The target is a cupin domain-containing protein from Halomonas.

Target sequence: MGAGFARWEGAEVAWTVLYDEVIFVIEGELEVTAAGETHRVTPGQMLWIPEGTELIYGGQALFGYALYPGNWKALHGME

Starting minibinder: GKELELFDFDSEKYTLKDKEAFAKYIEELKEALSSGNVIVISKDPEKESKRFRRLVRRMIKIFEKYYKEN

The predicted pose of the binder on its target:
């Protein structure tokens, strides 16, 4: 399992998660768009993103995260 | 587990500078887990509940260990 903190600085990035992920917003607001619906994650809220979700990251936030499996890059040949 | 930086921005700065905020953050995680304050991106929410709770509990344990060691 991987875990850490990150700051998102307003870029819009499309990604398909290759892991299960939980995000916990500390400051600001993280925006996640999936299946045409935009979710705004505010401080004190968690966001659960199951493996295979196609999404767009946005907003500006400081957040903690955890993901599983931690070796997802190796499992998907992305090292 | 292994620490993994998905978005390599200011994570190091936050961790070092905000130890008291980090302790508050851990407590807020526990409260969010207990209250179910989570946005679930899923077509099958019942399948997700066990998996996300397990991951969050592990996340809390990792952060508590990191807090004690730093």
């Amino acid at each position: 399992m991987g875990a850490g903190f990150a700051r998102w600085e307003g870029a819009e990035v499309a990604w398909t998660v290759l892991y299960d992920e939980v995000i916990f917003v500390i400051e600001g607001e993280l925006e996640v768009t999936a299946a045409g619906e935009t979710h705004r994650v505010t401080p004190g809220q968690m966001l659960w993103i199951p493996e295979g979700t196609e999404l767009i990251y946005g907003g500006q936030a400081l957040f903690g995260y955890a993901l599983y499996p931690g070796n997802w890059k190796a499992l998907h040949g992305m090292e | 587990g292994k620490e993994l930086e998905l978005f390599d921005f200011d994570s190091e700065k936050y961790t070092l500078k905000d130890k008291e905020a980090f302790a508050k953050y851990i407590e807020e995680l526990k409260e969010a887990l207990s209250s179910g304050n989570v946005i679930v991106i899923s077509k099958d929410p019942e399948k997700e509940s066990k998996r996300f709770r397990r991951l969050v509990r592990r996340m809390i344990k990792i952060f508590e260990k990191y807090y004690k060691e730093n």

Every structure and binding outcome described here is a computed prediction, and none has been measured.

## Round 1: K2->L + L29->F

With K2->L + L29->F, the design is expected to bind about as well as the starting sequence, which remains the template, the best design so far. Binder K2, in a loop, makes a backbone hydrogen bond with target M1, whereas L2 has no lasting partner. In helix 1, F29 rests against target F24 and M46 just as leucine does, suggesting that this hydrophobic patch accepts either side chain.

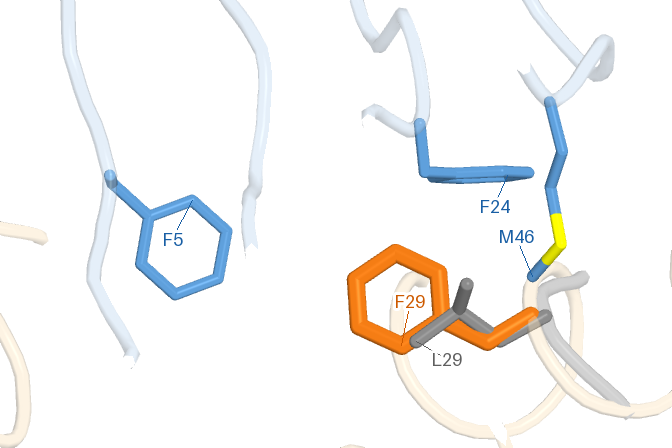
L29->F is shown with the old side chain in gray, the new one in orange, and target F5, F24 and M46 in blue. Only one of the repeated predictions is pictured each time, with dashes for its possible hydrogen bonds; the description keeps to bonds found in a majority of the models.

## Round 2: F52->A + R58->L

The pair F52->A + R58->L is expected to give a weaker binder and is dropped. Both helix 2 positions keep their partners, target W48 for position 52 and target M1 for position 58. Elsewhere, binder V38, E48 and L55 lose packing against target L47, W48 and A66, respectively. Removing a large ring may loosen the fit around the tryptophan, but the effects of the two mutations cannot be separated.

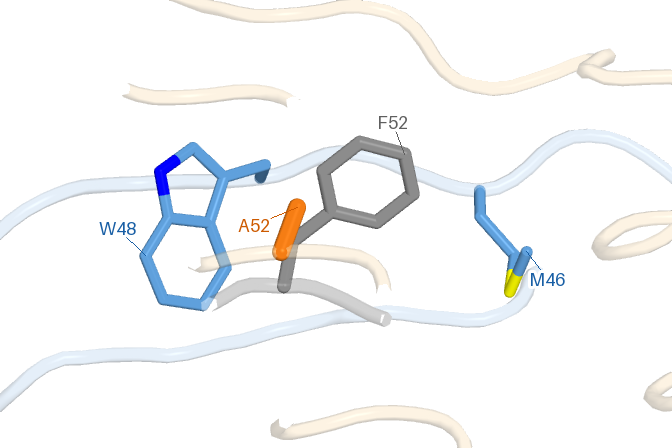
F52->A, beside target M46 and W48.

## Round 3: L4->I

L4->I leaves expected binding essentially unchanged, and the template stays. This binder loop residue grazes target A3 as leucine and target A6 as isoleucine. Such marginal contact probably makes the branching of the side chain unimportant.

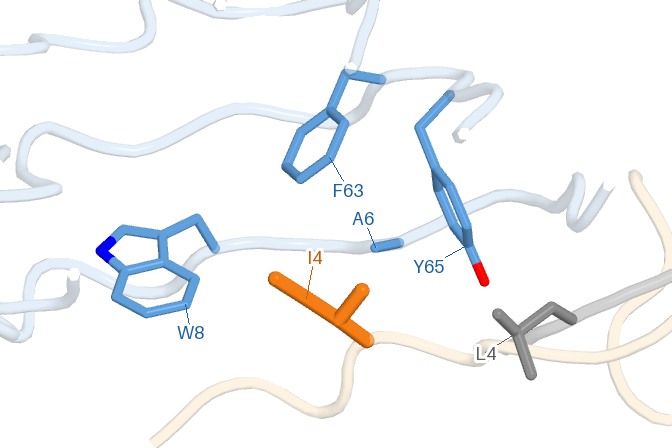
L4->I near target A6, W8, F63 and Y65, with the old binder overlaid on the new pose.

## Round 4: S11->G + E28->D

Neither a stronger nor a weaker binder is expected from S11->G + E28->D, so the pair is set aside. In the binder loop, glycine gives up a faint contact with target A6. In helix 1, aspartate keeps glutamate's negative charge on a shorter side chain and still reaches target F24.

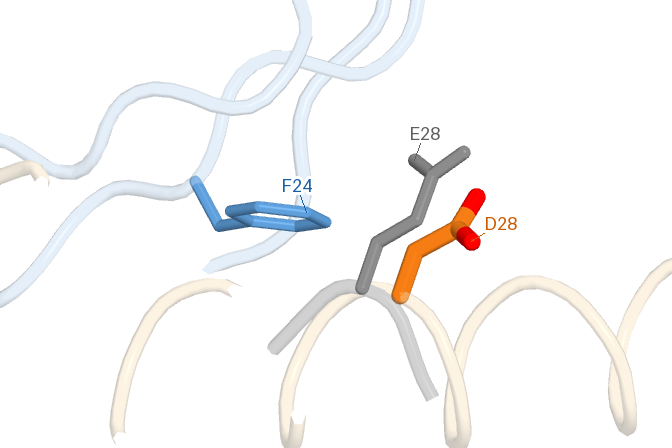
E28->D, next to target F24.

## Round 5: E3->P + V40->Y

The design carrying E3->P + V40->Y is expected to be a stronger binder and becomes the template. Binder E3 has no stable contact, while P3 brushes target W8 and V13. On the binder's strand, Y40 lies against target W48, as valine does before the mutation. Binder A32 also gains contact with target F24.

Tyrosine may offer the tryptophan a broader, aromatic surface, and proline may restrain the loop. Either or both could account for the gain.

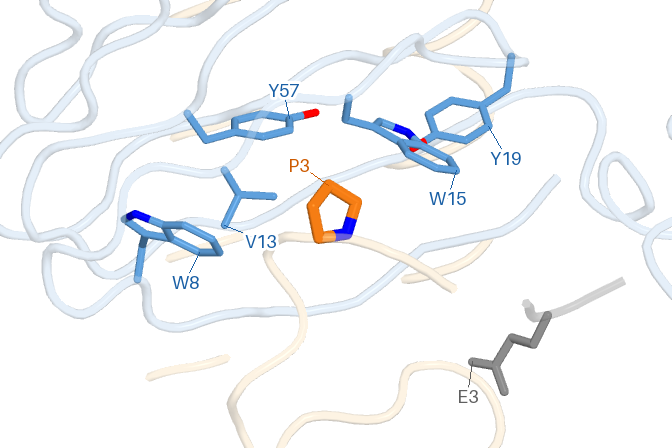
E3->P near target W8, V13 and W15, with the old binder superimposed on the new pose.

## Round 6: L55->F

A weaker binder is expected from L55->F, so leucine stays. From helix 2, binder L55 nestles among target M1, E21, V22, W48, A66 and L67. Phenylalanine reaches most of these, along with target D20 and Y68, but the binder shifts. Its N37 loses a hydrogen bond to the backbone of target G44, and its A32 and V38 part from target F24 and L47. The ring seems too bulky to fit without disturbing the rest of the interface.

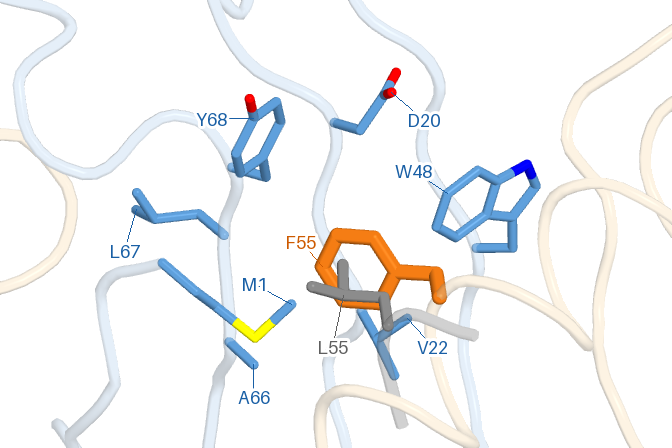
L55->F among target M1, D20, V22, W48, A66, L67 and Y68.

## Round 7: F7->H

F7->H is expected to make little difference to binding and is not kept. Binder F7, in a loop, skims target F5 and R7, and the more polar histidine skims target Y65 instead. One light contact appears to be worth about as much as the other.

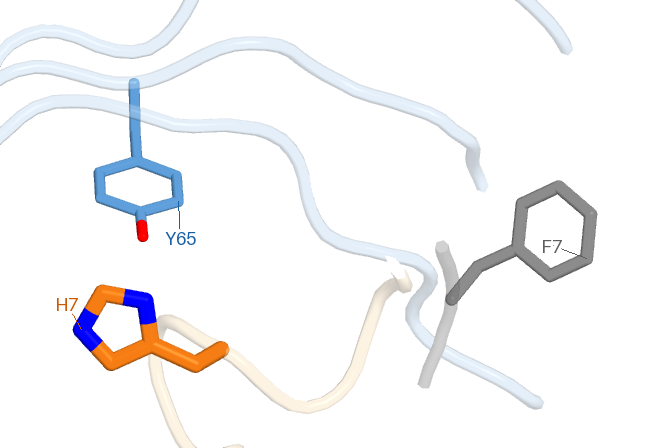
F7->H beside target Y65, with the old binder overlaid on the new pose.

## Round 8: P3->V + F7->L

After P3->V + F7->L, expected binding is level with the template, which stands. Binder position 3 trades glancing contacts with target W8 and V13 for equally slight ones with target M1 and G2. Binder L7 forms a backbone hydrogen bond with target A3. The loop seems able to settle in several ways with no clear advantage to any.

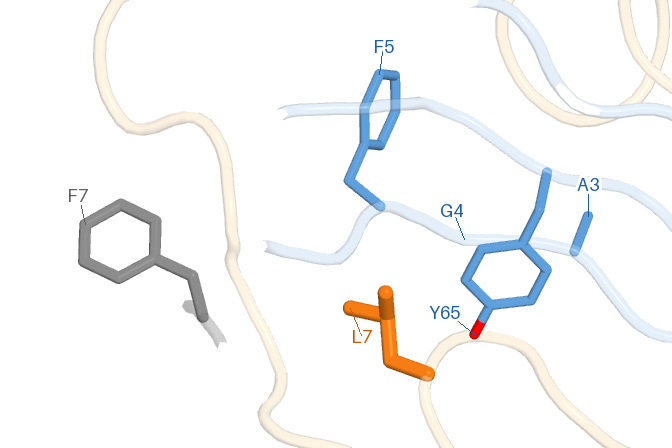
F7->L near target A3, G4, F5 and Y65, with the old binder placed on the new pose.

## Round 9: F9->W

The F9->W variant is expected to be a comparable binder, and the template is retained. Binder F9, another loop residue, sits against target F5, whereas tryptophan only grazes target A3. The larger ring finds no better seat, and binder A32 and F63 lose contact with target F24 and A3 at no evident cost.

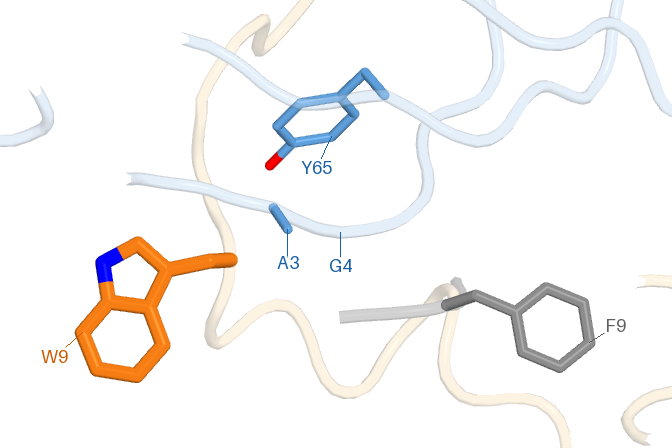
F9->W near target A3, G4 and Y65, with the old binder overlaid on the new pose.

## Round 10: E48->T + R58->I

Together, E48->T + R58->I are expected to make a weaker binder, and neither is adopted. In helix 2, binder E48 hydrogen-bonds to target W48 and lies against both it and target P50. Threonine still touches the tryptophan but loses the bond and the proline contact, probably because it is too short. Binder I58 keeps arginine's contact with target M1. The missing bond is a plausible cause, though the loss of arginine may contribute.

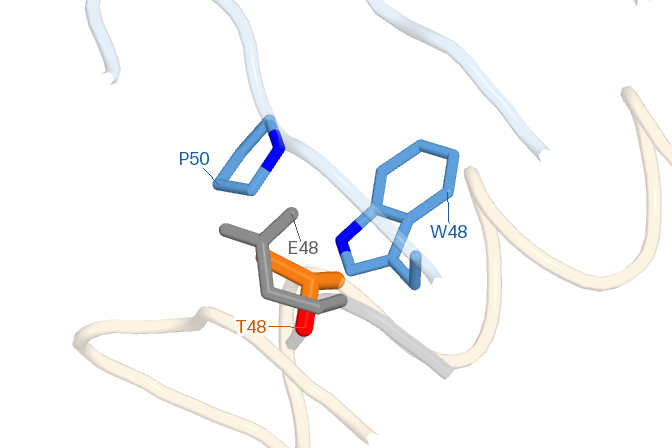
Binder E48->T, beside target W48 and P50.

## Round 11: F7->W

No real change in binding is expected from F7->W, so the template keeps phenylalanine. In place of light contacts with target F5 and R7, binder W7 makes a hydrogen bond from its backbone to target Y65. As with histidine and leucine, new contacts bring no gain, suggesting a tolerant position.

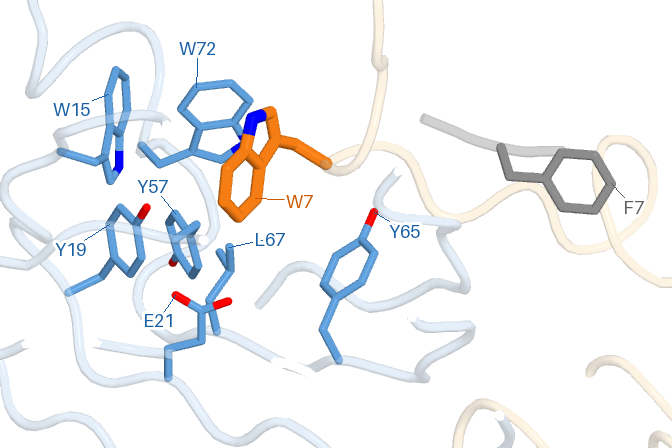
F7->W near target W15, Y19, Y65 and W72, with the old binder superimposed on the new pose.

## Round 12: L55->P

L55->P is expected to produce a far weaker binder and is discarded. Of the target residues surrounding leucine, proline reaches only W48. The binder moves, and its N37 loses both the hydrogen bond to target G44 and the contact with target Q45. Proline is compact and lacks the backbone NH that a helix uses for hydrogen bonding, so it probably underfills the site and distorts helix 2.

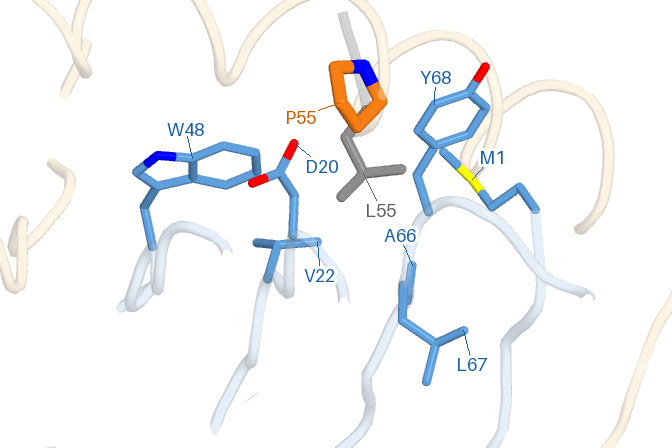
L55->P, with target residues including V22, W48, A66 and L67.

## Round 13: E28->D

On its own, E28->D is expected to yield a stronger binder, and it joins P3 and Y40 in the template. Both acidic side chains lie against target F24 from helix 1, so the contacts do not explain the gain. The same mutation brings no benefit in round 4, where it accompanies S11->G on the earlier template. Its value may therefore depend on the surrounding sequence.

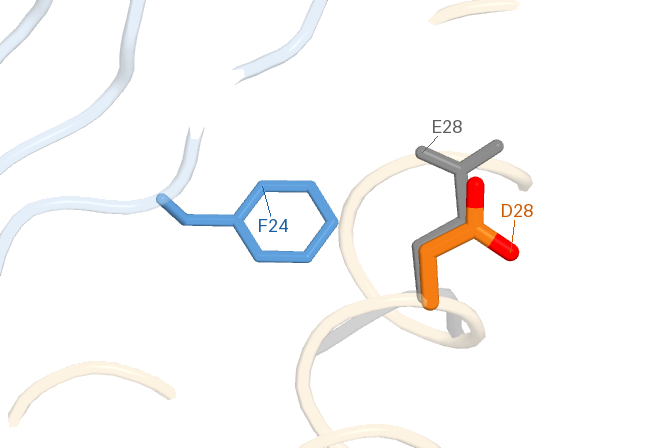
E28->D, shown with target F24.

## Round 14: Y14->L + R58->V

With Y14->L + R58->V, the design is expected to be a weaker binder, and the template stays. Binder loop residue Y14 touches target F5 and R7, but leucine keeps only F5. Binder V58 still meets target M1, while nearby binder I62 loses target A3. A flat aromatic ring may suit the target's phenylalanine and arginine better than leucine does, although replacing R58 could also be responsible.

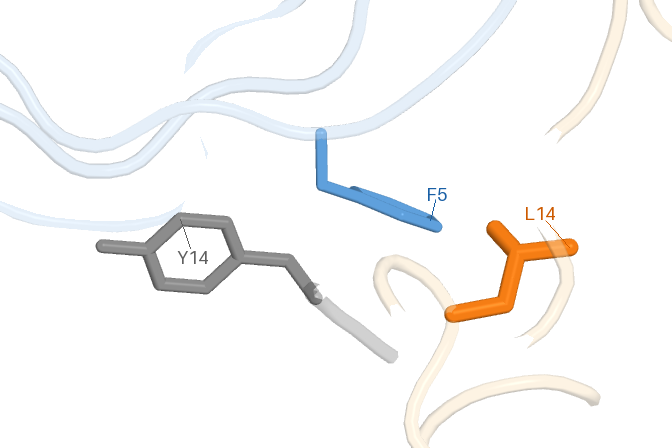
Y14->L beside target F5, with the old binder overlaid on the new pose.

## Round 15: E5->N + L55->F

A far weaker binder is expected from E5->N + L55->F, and the pair is rejected. Binder loop position 5 has no persistent target contact in either form. F55 again reaches target Y68, loses target E21 and comes with a displaced binder. This time binder I41 loses its backbone hydrogen bond and packing with target W48, though it gains target A34. Round 6 makes crowding at position 55 the likely cause, but the larger penalty could involve N5 or the changed template.

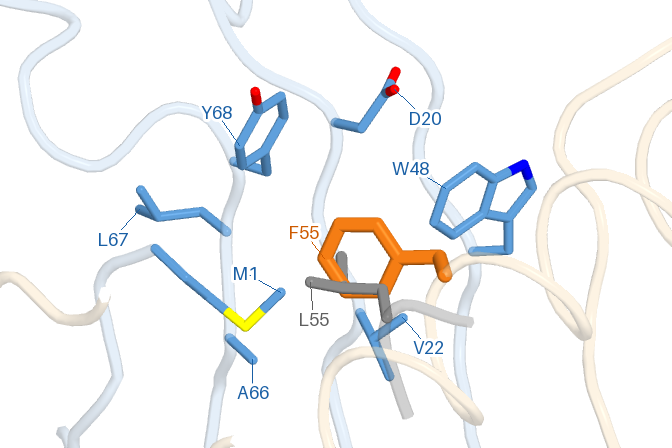
L55->F, with target residues including D20, V22, W48 and Y68.

## Round 16: V38->A + R58->H

V38->A + R58->H is expected to give a weaker binder and is not carried forward. On the binder's strand, V38 spans target M46 and L47, while alanine reaches only M46. Binder H58 stays against target M1. The pose changes, and binder L16, Y25 and L55 lose target F5, G64 and W48, respectively. Valine's branched side chain favors strand geometry and may help seat the binder, though its effect is not isolated here.

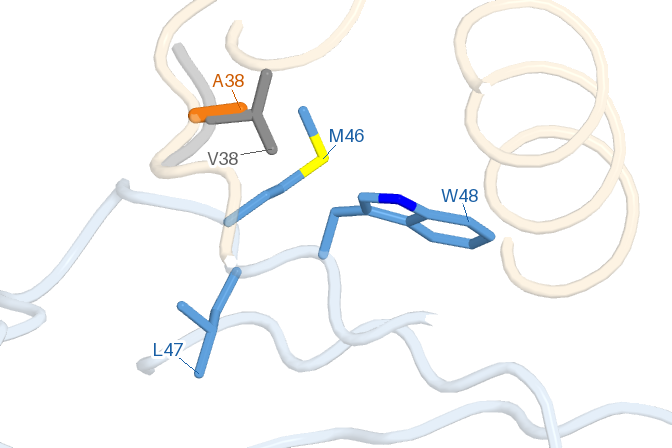
V38->A, alongside target M46, L47 and W48.

## Round 17: N37->Q + E48->Y

The N37->Q + E48->Y variant is expected to be a far weaker binder, leaving the template in place. Just before the strand, binder Q37 keeps the backbone pairing with target M46 but loses asparagine's hydrogen bond to target G44 and its contact with target Q45. Binder Y48 still covers target W48 and P50, without glutamate's hydrogen bond. Binder Y25 and V38 also lose some packing. Hydrogen bonds need precise reach and direction, which may explain why this pair of larger side chains fares poorly.

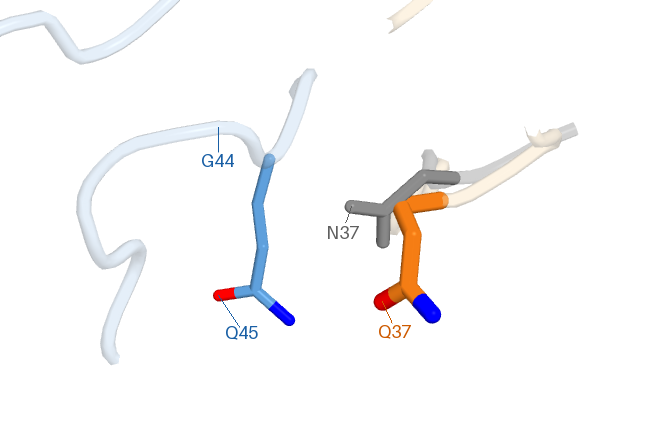
N37->Q, next to target G44 and Q45.

## The final design

The best design is the template from round 13: GKPLELFDFDSEKYTLKDKEAFAKYIEDLKEALSSGNVIYISKDPEKESKRFRRLVRRMIKIFEKYYKEN

It carries E3->P + E28->D + V40->Y and is expected to be a far stronger binder than the starting design, with a confidently predicted interface.

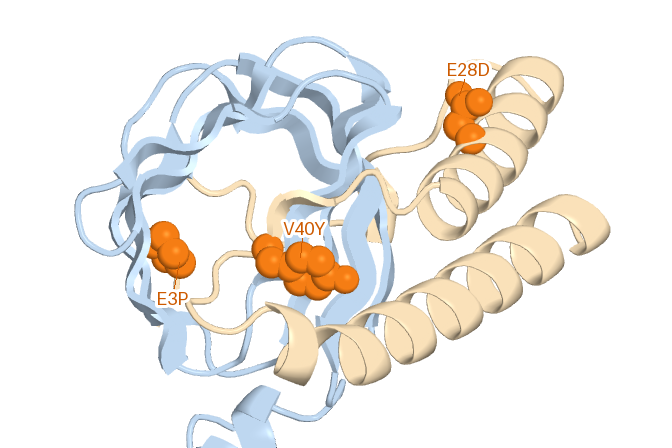
The final complex, with the target in pale blue, the binder in pale orange and side chains that differ from the start as orange spheres.

## What this target wants

The predictions favor a binder that pairs its backbone with the target strand at M46 and W48, using binder N37, I39 and I41. Alongside that pairing, they favor asparagine at 37 to reach target G44, a branched hydrophobic residue at 38 and tyrosine at 40. Target W48 is further surrounded by binder E48, which hydrogen-bonds to it, aromatic F52, and R51, which also forms a salt bridge with target D20. The preferences at 37, 38, 40, 48 and 52 come from paired mutations and remain tentative.

The clearest preference is leucine at binder position 55, where both a bulky ring and proline weaken predicted binding. Arginine at 58 is worth keeping, since every pair that replaces it fares worse, though it is never changed alone. Hydrophobic binder residues, including Y14, F22, Y25, L29, A32 and F63, cover the target surface formed by F5, F24 and M46. Aspartate is favored at 28 in the template containing P3 and Y40.

Binder loop positions 2, 4, 7 and 9 tolerate the mutations tried, without benefit. The models argue against crowding or underfilling the site around binder position 55, trimming the hydrophobic side chains near the target strand, and giving up the hydrogen bonds of binder N37 and E48.